# Editing an antibody against a thioesterase

The methionine at the very start of this thioesterase sits between an antibody's heavy chain (HC) and light chain (LC), touched by both. Around it, the HC meets the target's last helix and tail, while the LC lies against its strands. All structures and binding outcomes here are computed predictions, and none comes from an experiment.

Target: MKNWPLETEIPINWGDMDAFNHVNNIIFLRWCETARIELFRKIWGDVAINMVEILNKDGVGPILANFNINYKNPVSYPNSILIKTRVSKIGNSSFGVEHILYIKKKQPIIAAEASSIIVMVNYKSGDKFILDDQNKNMLYEFS

Starting antibody Fv: VH: QITLKESGPTLVKPTQTLTLTCTFSGFSVSEPYALISWIRQPPGKALEWLALIRAQGLKHNNPSLKSRLTVTKDTSKNQVVLTMTNMDPVDTATYYCARANPLDPKEYWGQGTLVTVSS VL: DIQMTQSPSSLSTSVGDRVTITCRASQGIVDELAWYQQKPGKAPKLLIYEATNLQSGVASRFSGSGSGTDFTFTISSLQPEDVATYFCQQLDSFPLTFGQGTKLEIK

Predicted starting complex, target first:
């Protein structure tokens, strides 16, 4: 009974439309970023999203190492985007994040599918950070 | 060998609160990847998903029942507990607990317990 | 909520026959669909996950296909022990809804 543990709703802004009367493809990346940051806040709190707090603590934080997106359907104002997010692969110092983006309608339409690779690093030393059991347990929580 | 067993009252009066317990053997509710669901089935009818709880406490409840449902873990007793308030005869069903794992497709179900709601 | 519509609601057929049960989602669910077998007085048993993947220990005569909104469950050659009610469940969006079920009987 595996499922999508996190859902983010984002209203579509009129001003994000381009000259072709569709939301610019670049905006989809921002939507995914919003959902990814919500995931990080649920796992690690505000430390994960603020460089000052990262450096004041142990210097450990995420880096986006890879991002892929497949556009399925155009998006237009007025509507909302529903983003489903889950952790997909958990490595020694990395993990995958998957998204499905839906146009919120009576019958939702898939707008895009995305995947990314996140690497945990120590920003002070530049070295990869090996995930401990507590971090892996929280990543499994959102798998 | 993982097994699950539902326990609790089999007869409940309308307006009362139902408390059901799912007890695990061969598996700890503290394991980091466990996903525990509650499902019910009215006699002769479709299955209805009620709620789930994940290993670190992330919960999802069926919105149609959200204010009536509470799901909790009791790690000391190796149990997951379902509480449902304001029971009504339409809530008469067999109640199941089930265990899943995001890393492994295997699922384990309890045998179910019939709860009858009547005056 | 995503509605799951199964067809047929009941089916009576002969041993050795091919059985086909369909499940339609009210919105796209990609491949987030499971098929369950439930015998009288028993809990459901997972047969197929992610629309097409056979659960370990399940006989190879069972299969699933489809994606998006239209899904099919097939028993290639019906056996006497396959008498049961079959359910689909979508796992794409909360609440994790089930189909109404298909009661399968042998003539």
């Amino acid at each position: 009974m595996k499922n999508w543990p996190l859902e983010t709703e984002i209203p579509i802004n009129w001003g994000d439309m381009d000259a072709f009367n569709h939301v610019n493809n670049i905006i989809f990346l921002r939507w995914c970023e919003t959902a990814r940051i919500e995931l990080f806040r649920k796992i690690w709190g505000d430390v994960a999203i603020n460089m000052v707090e990262i450096l004041n603590k142990d210097g450990v934080g995420p880096i986006l190492a890879n991002f892929n997106i497949n556009y399925k359907n155009p998006v237009s104002y007025p509507n909302s985007i529903l983003i489903k997010t889950r952790v997909s692969k958990i490595g020694n110092s990395s993990f995958g994040v998957e998204h499905i983006l839906y146009i919120k309608k009576k019958q939702p339409i898939i707008a895009a599918e995305a995947s990314s690779i996140i690497v945990m690093v120590n920003y002070k030393s530049g070295d990869k950070f090996i995930l401990d059991d507590q971090n892996k347990n929280m990543l499994y929580e959102f798998s | 060998q993982i097994t699950l067993k539902e326990s609790g009252p089999t007869l409940v009066k309308p307006t009362q609160t139902l408390t059901l317990t799912c007890t695990f053997s061969g598996f700890s509710v503290s394991e980091p990847y466990a996903l525990i669901s509650w499902i019910r089935q009215p006699p002769g009818k479709a299955l209805e998903w009620l709620a789930l709880i994940r290993a670190q406490g992330l919960k999802h409840n069926n919105p149609s029942l959200k204010s009536r449902l509470t799901v909790t873990k009791d790690t000391s007793k190796n149990q997951v507990v379902l509480t449902m308030t304001n029971m009504d005869p339409v809530d008469t069903a067999t109640y199941y607990c089930a265990r899943a794992n995001p890393l492994d497709p295997k699922e384990y179900w309890g045998q179910g317990t019939l709860v009858t709601v009547s005056s | 909520d995503i509605q799951m519509t199964q067809s047929p609601s009941s089916l009576s057929t002969s041993v050795g026959d091919r059985v086909t049960i369909t499940c339609r989602a009210s919105q796209g669910i990609v491949d987030e669909l499971a098929w369950y077998q439930q015998k009288p007085g028993k809990a459901p048993k997972l047969l197929i996950y992610e629309a097409t993947n056979l659960q370990s220990g399940v006989a190879s005569r069972f299969s699933g296909s489809g994606s998006g909104t239209d899904f099919t469950f097939t028993i290639s050659s019906l056996q006497p022990e396959d008498v049961a009610t079959y359910f689909c469940q979508q796992l794409d969006s909360f609440p994790l809804t089930f189909g109404q079920g298909t009661k399968l009987e042998i003539k």

Numbering is sequential along each chain. Antibody residues carry HC or LC, and all others belong to the target.

## LC Q to F at position 89 and L to N at position 96

LC Q89 and LC L96, in CDR-L3, both touch M1, and the latter also meets N3. What happens when they become phenylalanine and asparagine?

The variant is predicted to bind more weakly than the start. LC F89 still touches M1, but LC N96 leaves it and hydrogen-bonds to N3, which loses its bond to HC R54. That exchange may be unfavorable, though either edit could be responsible.

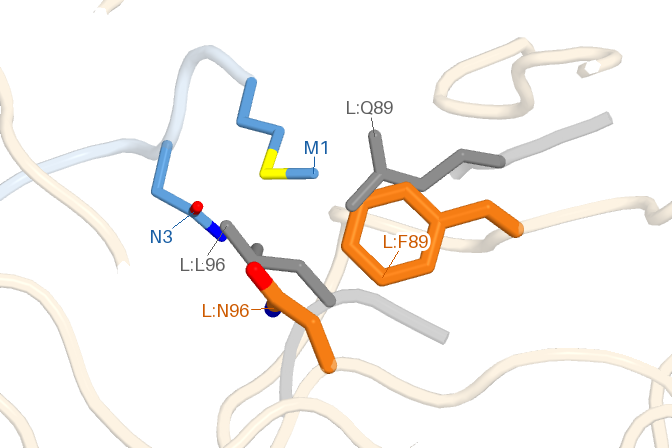
LC Q to F at position 89 and L to N at position 96 beside M1 and N3, with old side chains gray, new ones orange and target residues blue. Only one of the repeated predictions is pictured each time, with dashes for its possible hydrogen bonds; the discussion ignores those that don't recur across predictions.

## HC E to L at position 107

HC E107, in CDR-H3, rests against M1 and hydrogen-bonds to its backbone. How does leucine fare here?

Predicted binding is far weaker, and the antibody cannot be placed reliably on the target. Plausibly, an acidic side chain suits the target's positively charged amino terminus much better than a hydrocarbon does.

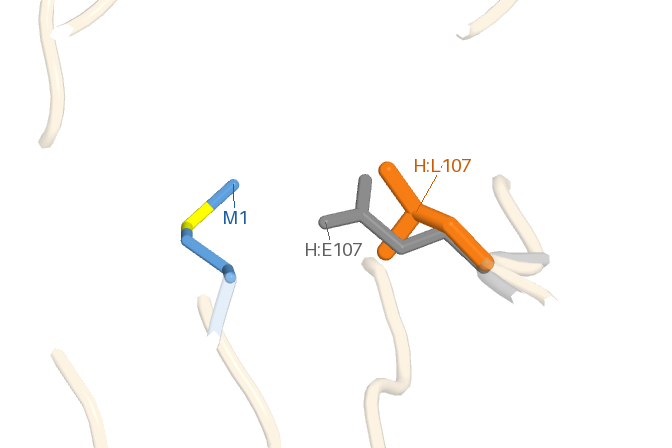
HC E to L at position 107 near M1, overlaid on the earlier design's pose.

## LC Q to I at position 89

LC Q89 sets a polar side chain against M1. Does nonpolar isoleucine change anything?

The variant is predicted to bind about as tightly as the start, which stays in place. LC I89 keeps the M1 contact, suggesting that the amide is dispensable. Elsewhere, contacts form with P5 and Y102, while LC L96 leaves N3.

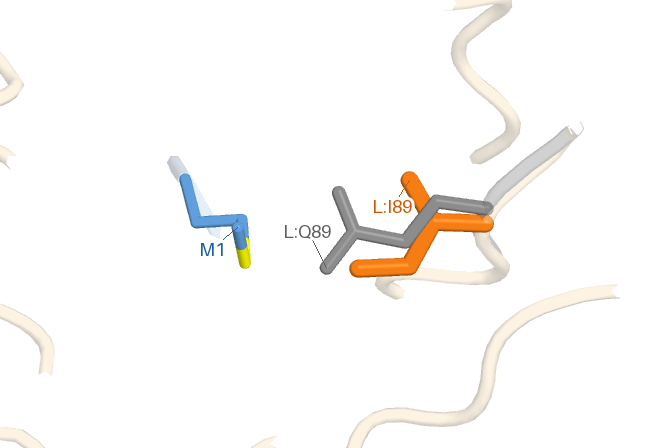
LC Q to I at position 89 beside M1.

## HC L to I at position 35

HC L35, in CDR-H1, only grazes M1 and N3. What comes of swapping it for its isomer, isoleucine?

This variant is predicted to bind more tightly and becomes the best design so far. HC I35 merely brushes M1, K2 and N3, but HC P32 now reaches Y140 and HC R54 reaches P5, while LC L96 leaves M1. Branching nearer the backbone may help indirectly by repositioning neighboring loops.

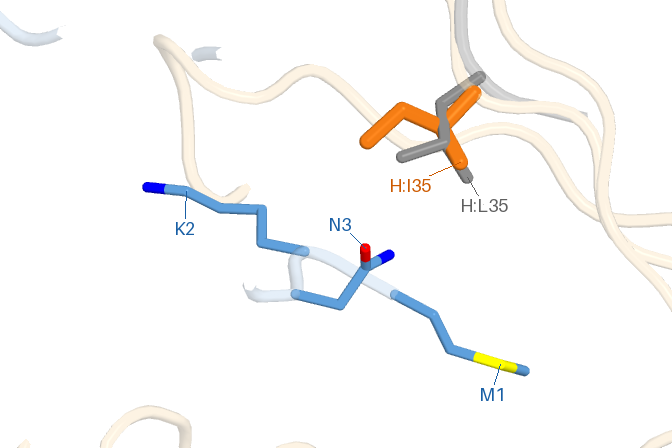
HC L to I at position 35 near M1, K2 and N3.

## HC S to G at position 37 and A to V at position 100

HC S37 skims M1, and HC A100 sits against it. What if the first shrinks to glycine while the second grows to valine?

The pair is predicted to bind more weakly than the best design so far. Both positions meet M1 much as before, and LC L91 gains K2, but outlying contacts with Y140, N137 and I110 disappear. Redistributing bulk around the methionine may shift the wider interface.

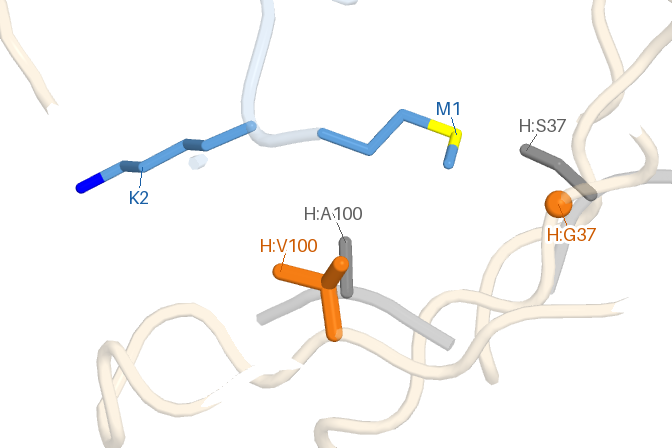
HC S to G at position 37 and A to V at position 100 near M1 and K2.

## HC I to Y at position 35 and R to N at position 54

HC I35 lightly touches the target's first residues. HC R54, in CDR-H2, lies against P5 and E141 and hydrogen-bonds to N3 and the backbones of E141 and S143. How do tyrosine and asparagine, respectively, compare?

The variant is predicted to bind far more weakly, with no dependable placement. Asparagine is probably too short to bridge the target's two ends, and tyrosine may crowd its amino terminus, but the effects cannot be separated.

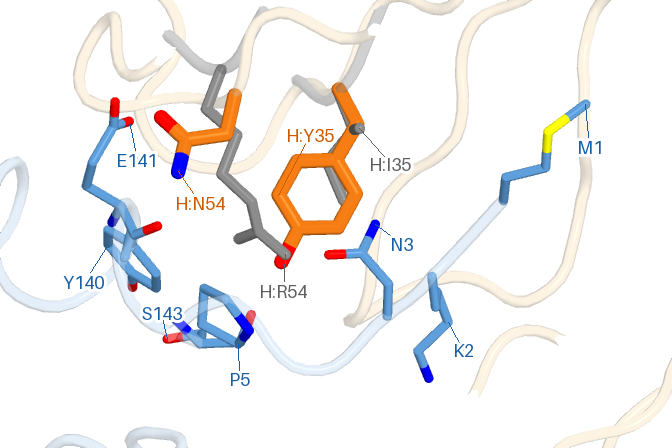
HC I to Y at position 35 and R to N at position 54 near M1, N3, E141 and S143, overlaid on the earlier pose.

## HC A to H at position 55

HC A55 hydrogen-bonds to E141 through its backbone. What does a larger histidine do here?

Binding is predicted to be far weaker. Yet HC H55 keeps that bond, touches N137 and hydrogen-bonds to its backbone, so the contacts do not explain the result. Fitting a ring against the helix might strain the loop.

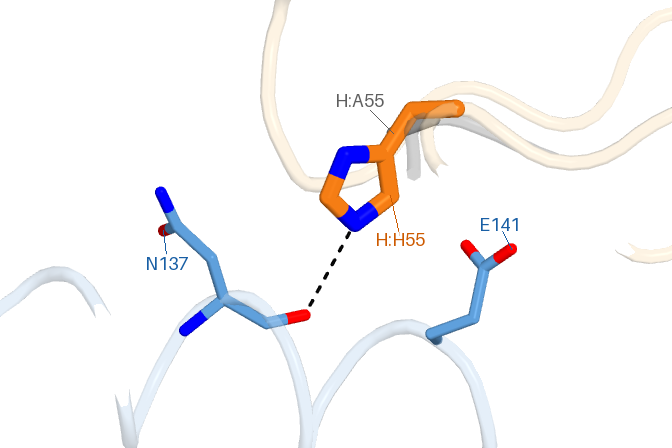
HC A to H at position 55 beside N137 and E141.

## HC R to Y at position 54 and LC F to N at position 94

HC R54 links N3 to the target's far end, and LC F94 also leans on N3. What follows when they become tyrosine and asparagine?

This variant is predicted to bind far more weakly, and its position on the target is uncertain. Changing both partners may leave N3 poorly supported, though neither edit can be blamed alone.

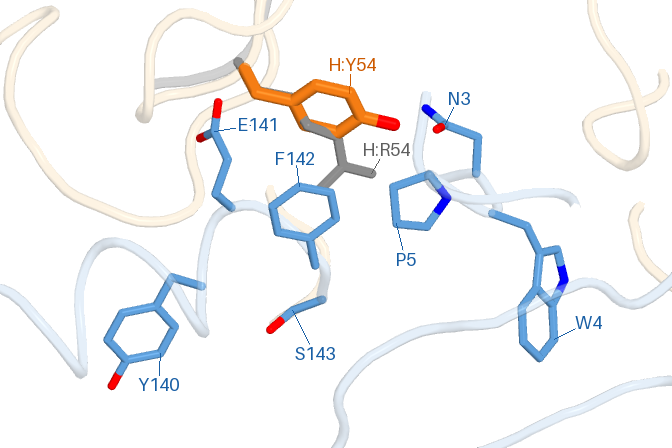
HC R to Y at position 54 near N3, P5, E141 and S143, overlaid on the earlier pose.

## HC P to V at position 102

HC P102, in CDR-H3, touches S143 and makes a backbone hydrogen bond to K2. Does exchanging it for valine matter?

Predicted binding is essentially unchanged, and the edit is set aside. HC V102 keeps S143 but loses the K2 bond. HC Y33 gains S143, perhaps offsetting contacts lost elsewhere with Y140, I100 and W4.

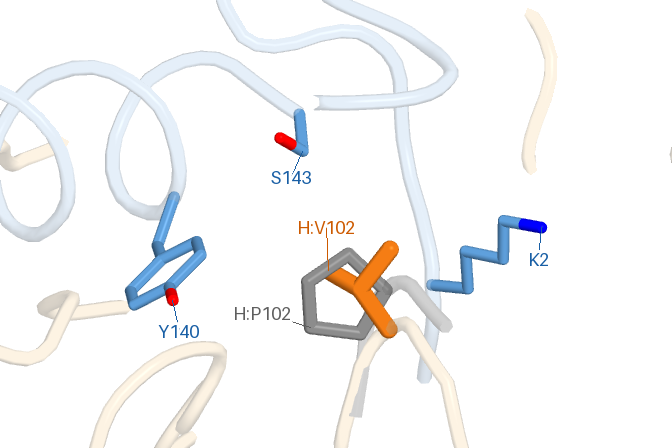
HC P to V at position 102 near K2, Y140 and S143.

## LC D to V at position 92

LC D92, in CDR-L3, forms a salt bridge and a backbone hydrogen bond with K84, and also hydrogen-bonds to Y102. How does uncharged valine compare?

The variant is predicted to bind far more tightly and is carried forward. LC V92 nestles against W4, K84, I100 and Y102. Nearby, the backbone of LC G28 bonds to Y102 and LC V30 trades I110 for E113, while LC E32 loses a bond to W4.

Two aromatic rings, an isoleucine and lysine's hydrocarbon stem make a largely nonpolar patch. Stripping water from aspartate here probably costs more than its polar bonds repay.

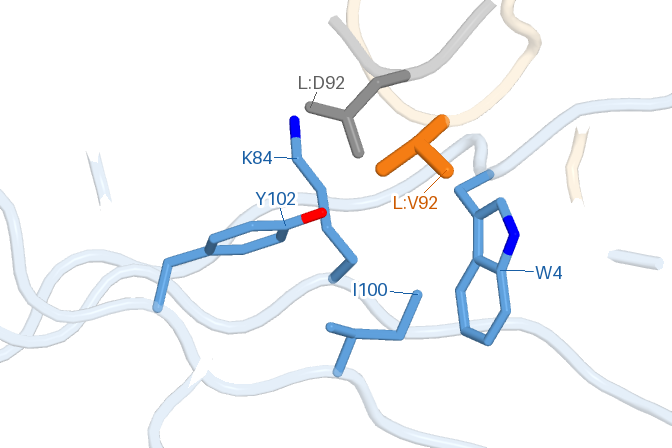
LC D to V at position 92 among W4, K84, I100 and Y102.

## HC Y to G at position 33 and P to V at position 102

HC Y33, in CDR-H1, rests on Y140, while HC P102 bonds to K2 and touches S143. What do glycine and valine, respectively, do together?

The pair is predicted to bind more tightly, and both edits are kept. HC G33 hardly reaches Y140, whereas HC V102 lies against K2, Y140 and S143. LC S93 loses its bond to K84. Valine alone makes little difference in an earlier design, so removing the ring may give it room, although glycine is never tested alone.

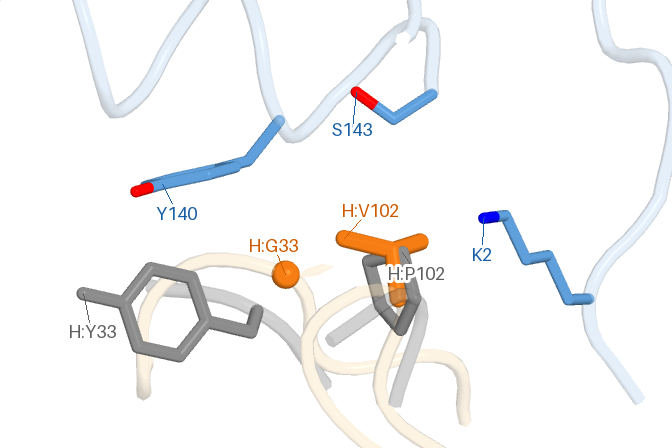
HC Y to G at position 33 and P to V at position 102 near K2, Y140 and S143.

## HC R to Y at position 54 and L to F at position 58

HC R54 bridges N3, E141 and S143, and HC L58 touches E141 and F142. What is the effect of tyrosine and phenylalanine in their places?

The variant is predicted to bind more weakly than the best design so far. HC F58 adds contacts with P5 and L6. HC Y54 keeps N3, P5 and E141 but lacks arginine's bonds to the backbones of E141 and S143. That loss may outweigh the added contact, though the edits are not separated.

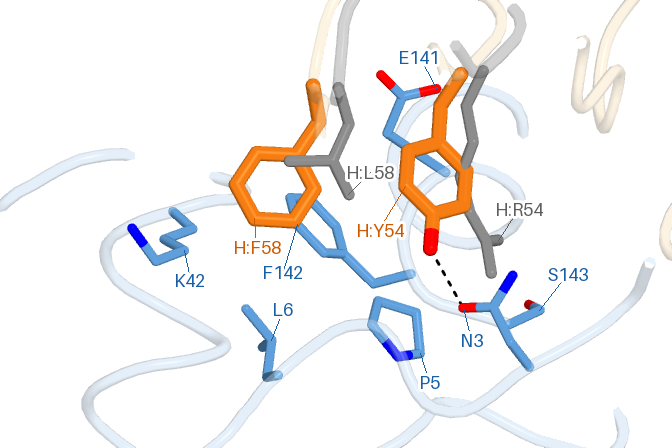
HC R to Y at position 54 and L to F at position 58 near N3, P5, L6, E141 and F142.

## HC E to D at position 107

HC E107 hydrogen-bonds to the backbone of M1. What happens with aspartate, equally charged but shorter?

Predicted binding stays about level, and glutamate is retained. HC D107 makes no consistent target contact. Given leucine's result, charge or polarity seems to matter more here than the hydrogen bond itself.

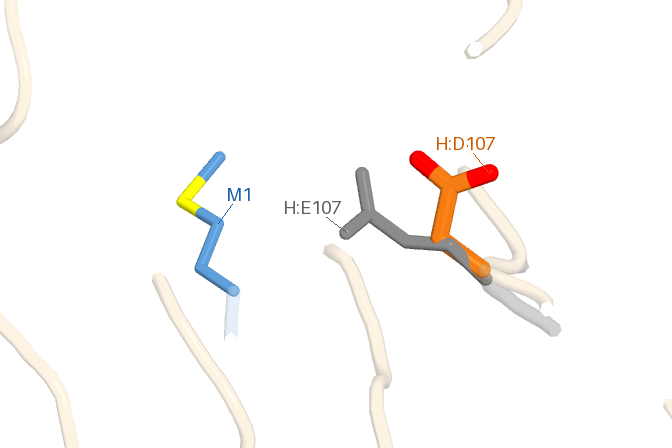
HC E to D at position 107 near M1.

## LC G to L at position 28

LC G28, in CDR-L1, bonds to Y102 through its backbone. What does adding a leucine side chain do?

This variant is predicted to bind more weakly. LC L28 keeps the bond and reaches I110, and LC S93 regains K84. However, LC V30 leaves I100 and E113, and LC V92 no longer rests on K84, suggesting that the added bulk displaces its neighbors.

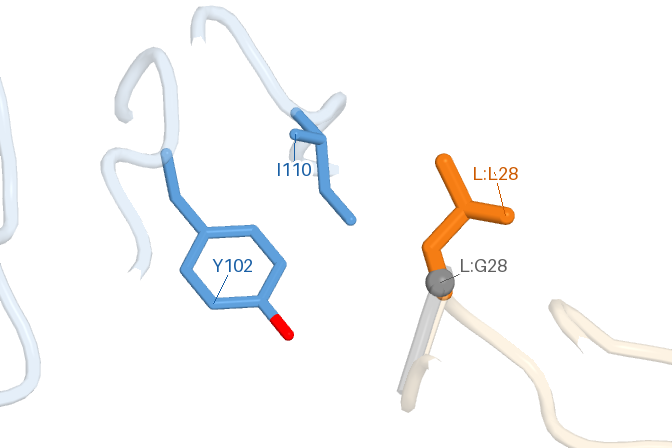
LC G to L at position 28 beside Y102 and I110.

## The final design and what the target favors

The overall best combines HC L to I at position 35, LC D to V at position 92, HC Y to G at position 33 and HC P to V at position 102. It is predicted to bind far more tightly than the start, with a confidently modelled interface.

Final Fv: VH: QITLKESGPTLVKPTQTLTLTCTFSGFSVSEPGAIISWIRQPPGKALEWLALIRAQGLKHNNPSLKSRLTVTKDTSKNQVVLTMTNMDPVDTATYYCARANVLDPKEYWGQGTLVTVSS VL: DIQMTQSPSSLSTSVGDRVTITCRASQGIVDELAWYQQKPGKAPKLLIYEATNLQSGVASRFSGSGSGTDFTFTISSLQPEDVATYFCQQLVSFPLTFGQGTKLEIK

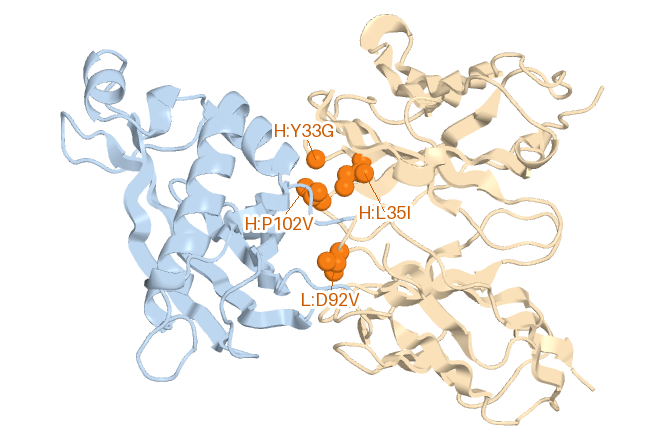
The final complex, with the target pale blue, the antibody pale orange and side chains that differ from the start as orange spheres.

The predictions favor enclosing M1 with HC I39, HC A100, HC W109, LC Q89 and LC L91, with isoleucine at HC 35 and an acidic residue at HC 107 nearby. At the last helix and tail, they favor the CDR-H2 backbone holding E141, arginine at HC 54, small alanine at HC 55, and glycine at HC 33 paired with valine at HC 102. On the strands, they favor compact, nonpolar valine at LC 92 and glycine at LC 28.

They disfavor leucine at HC 107, added bulk at HC 55 or LC 28, and the paired edits that rework the M1 pocket or replace HC R54. Extra contacts alone are a poor guide: a side chain should suit the local chemistry and leave its neighbors well placed.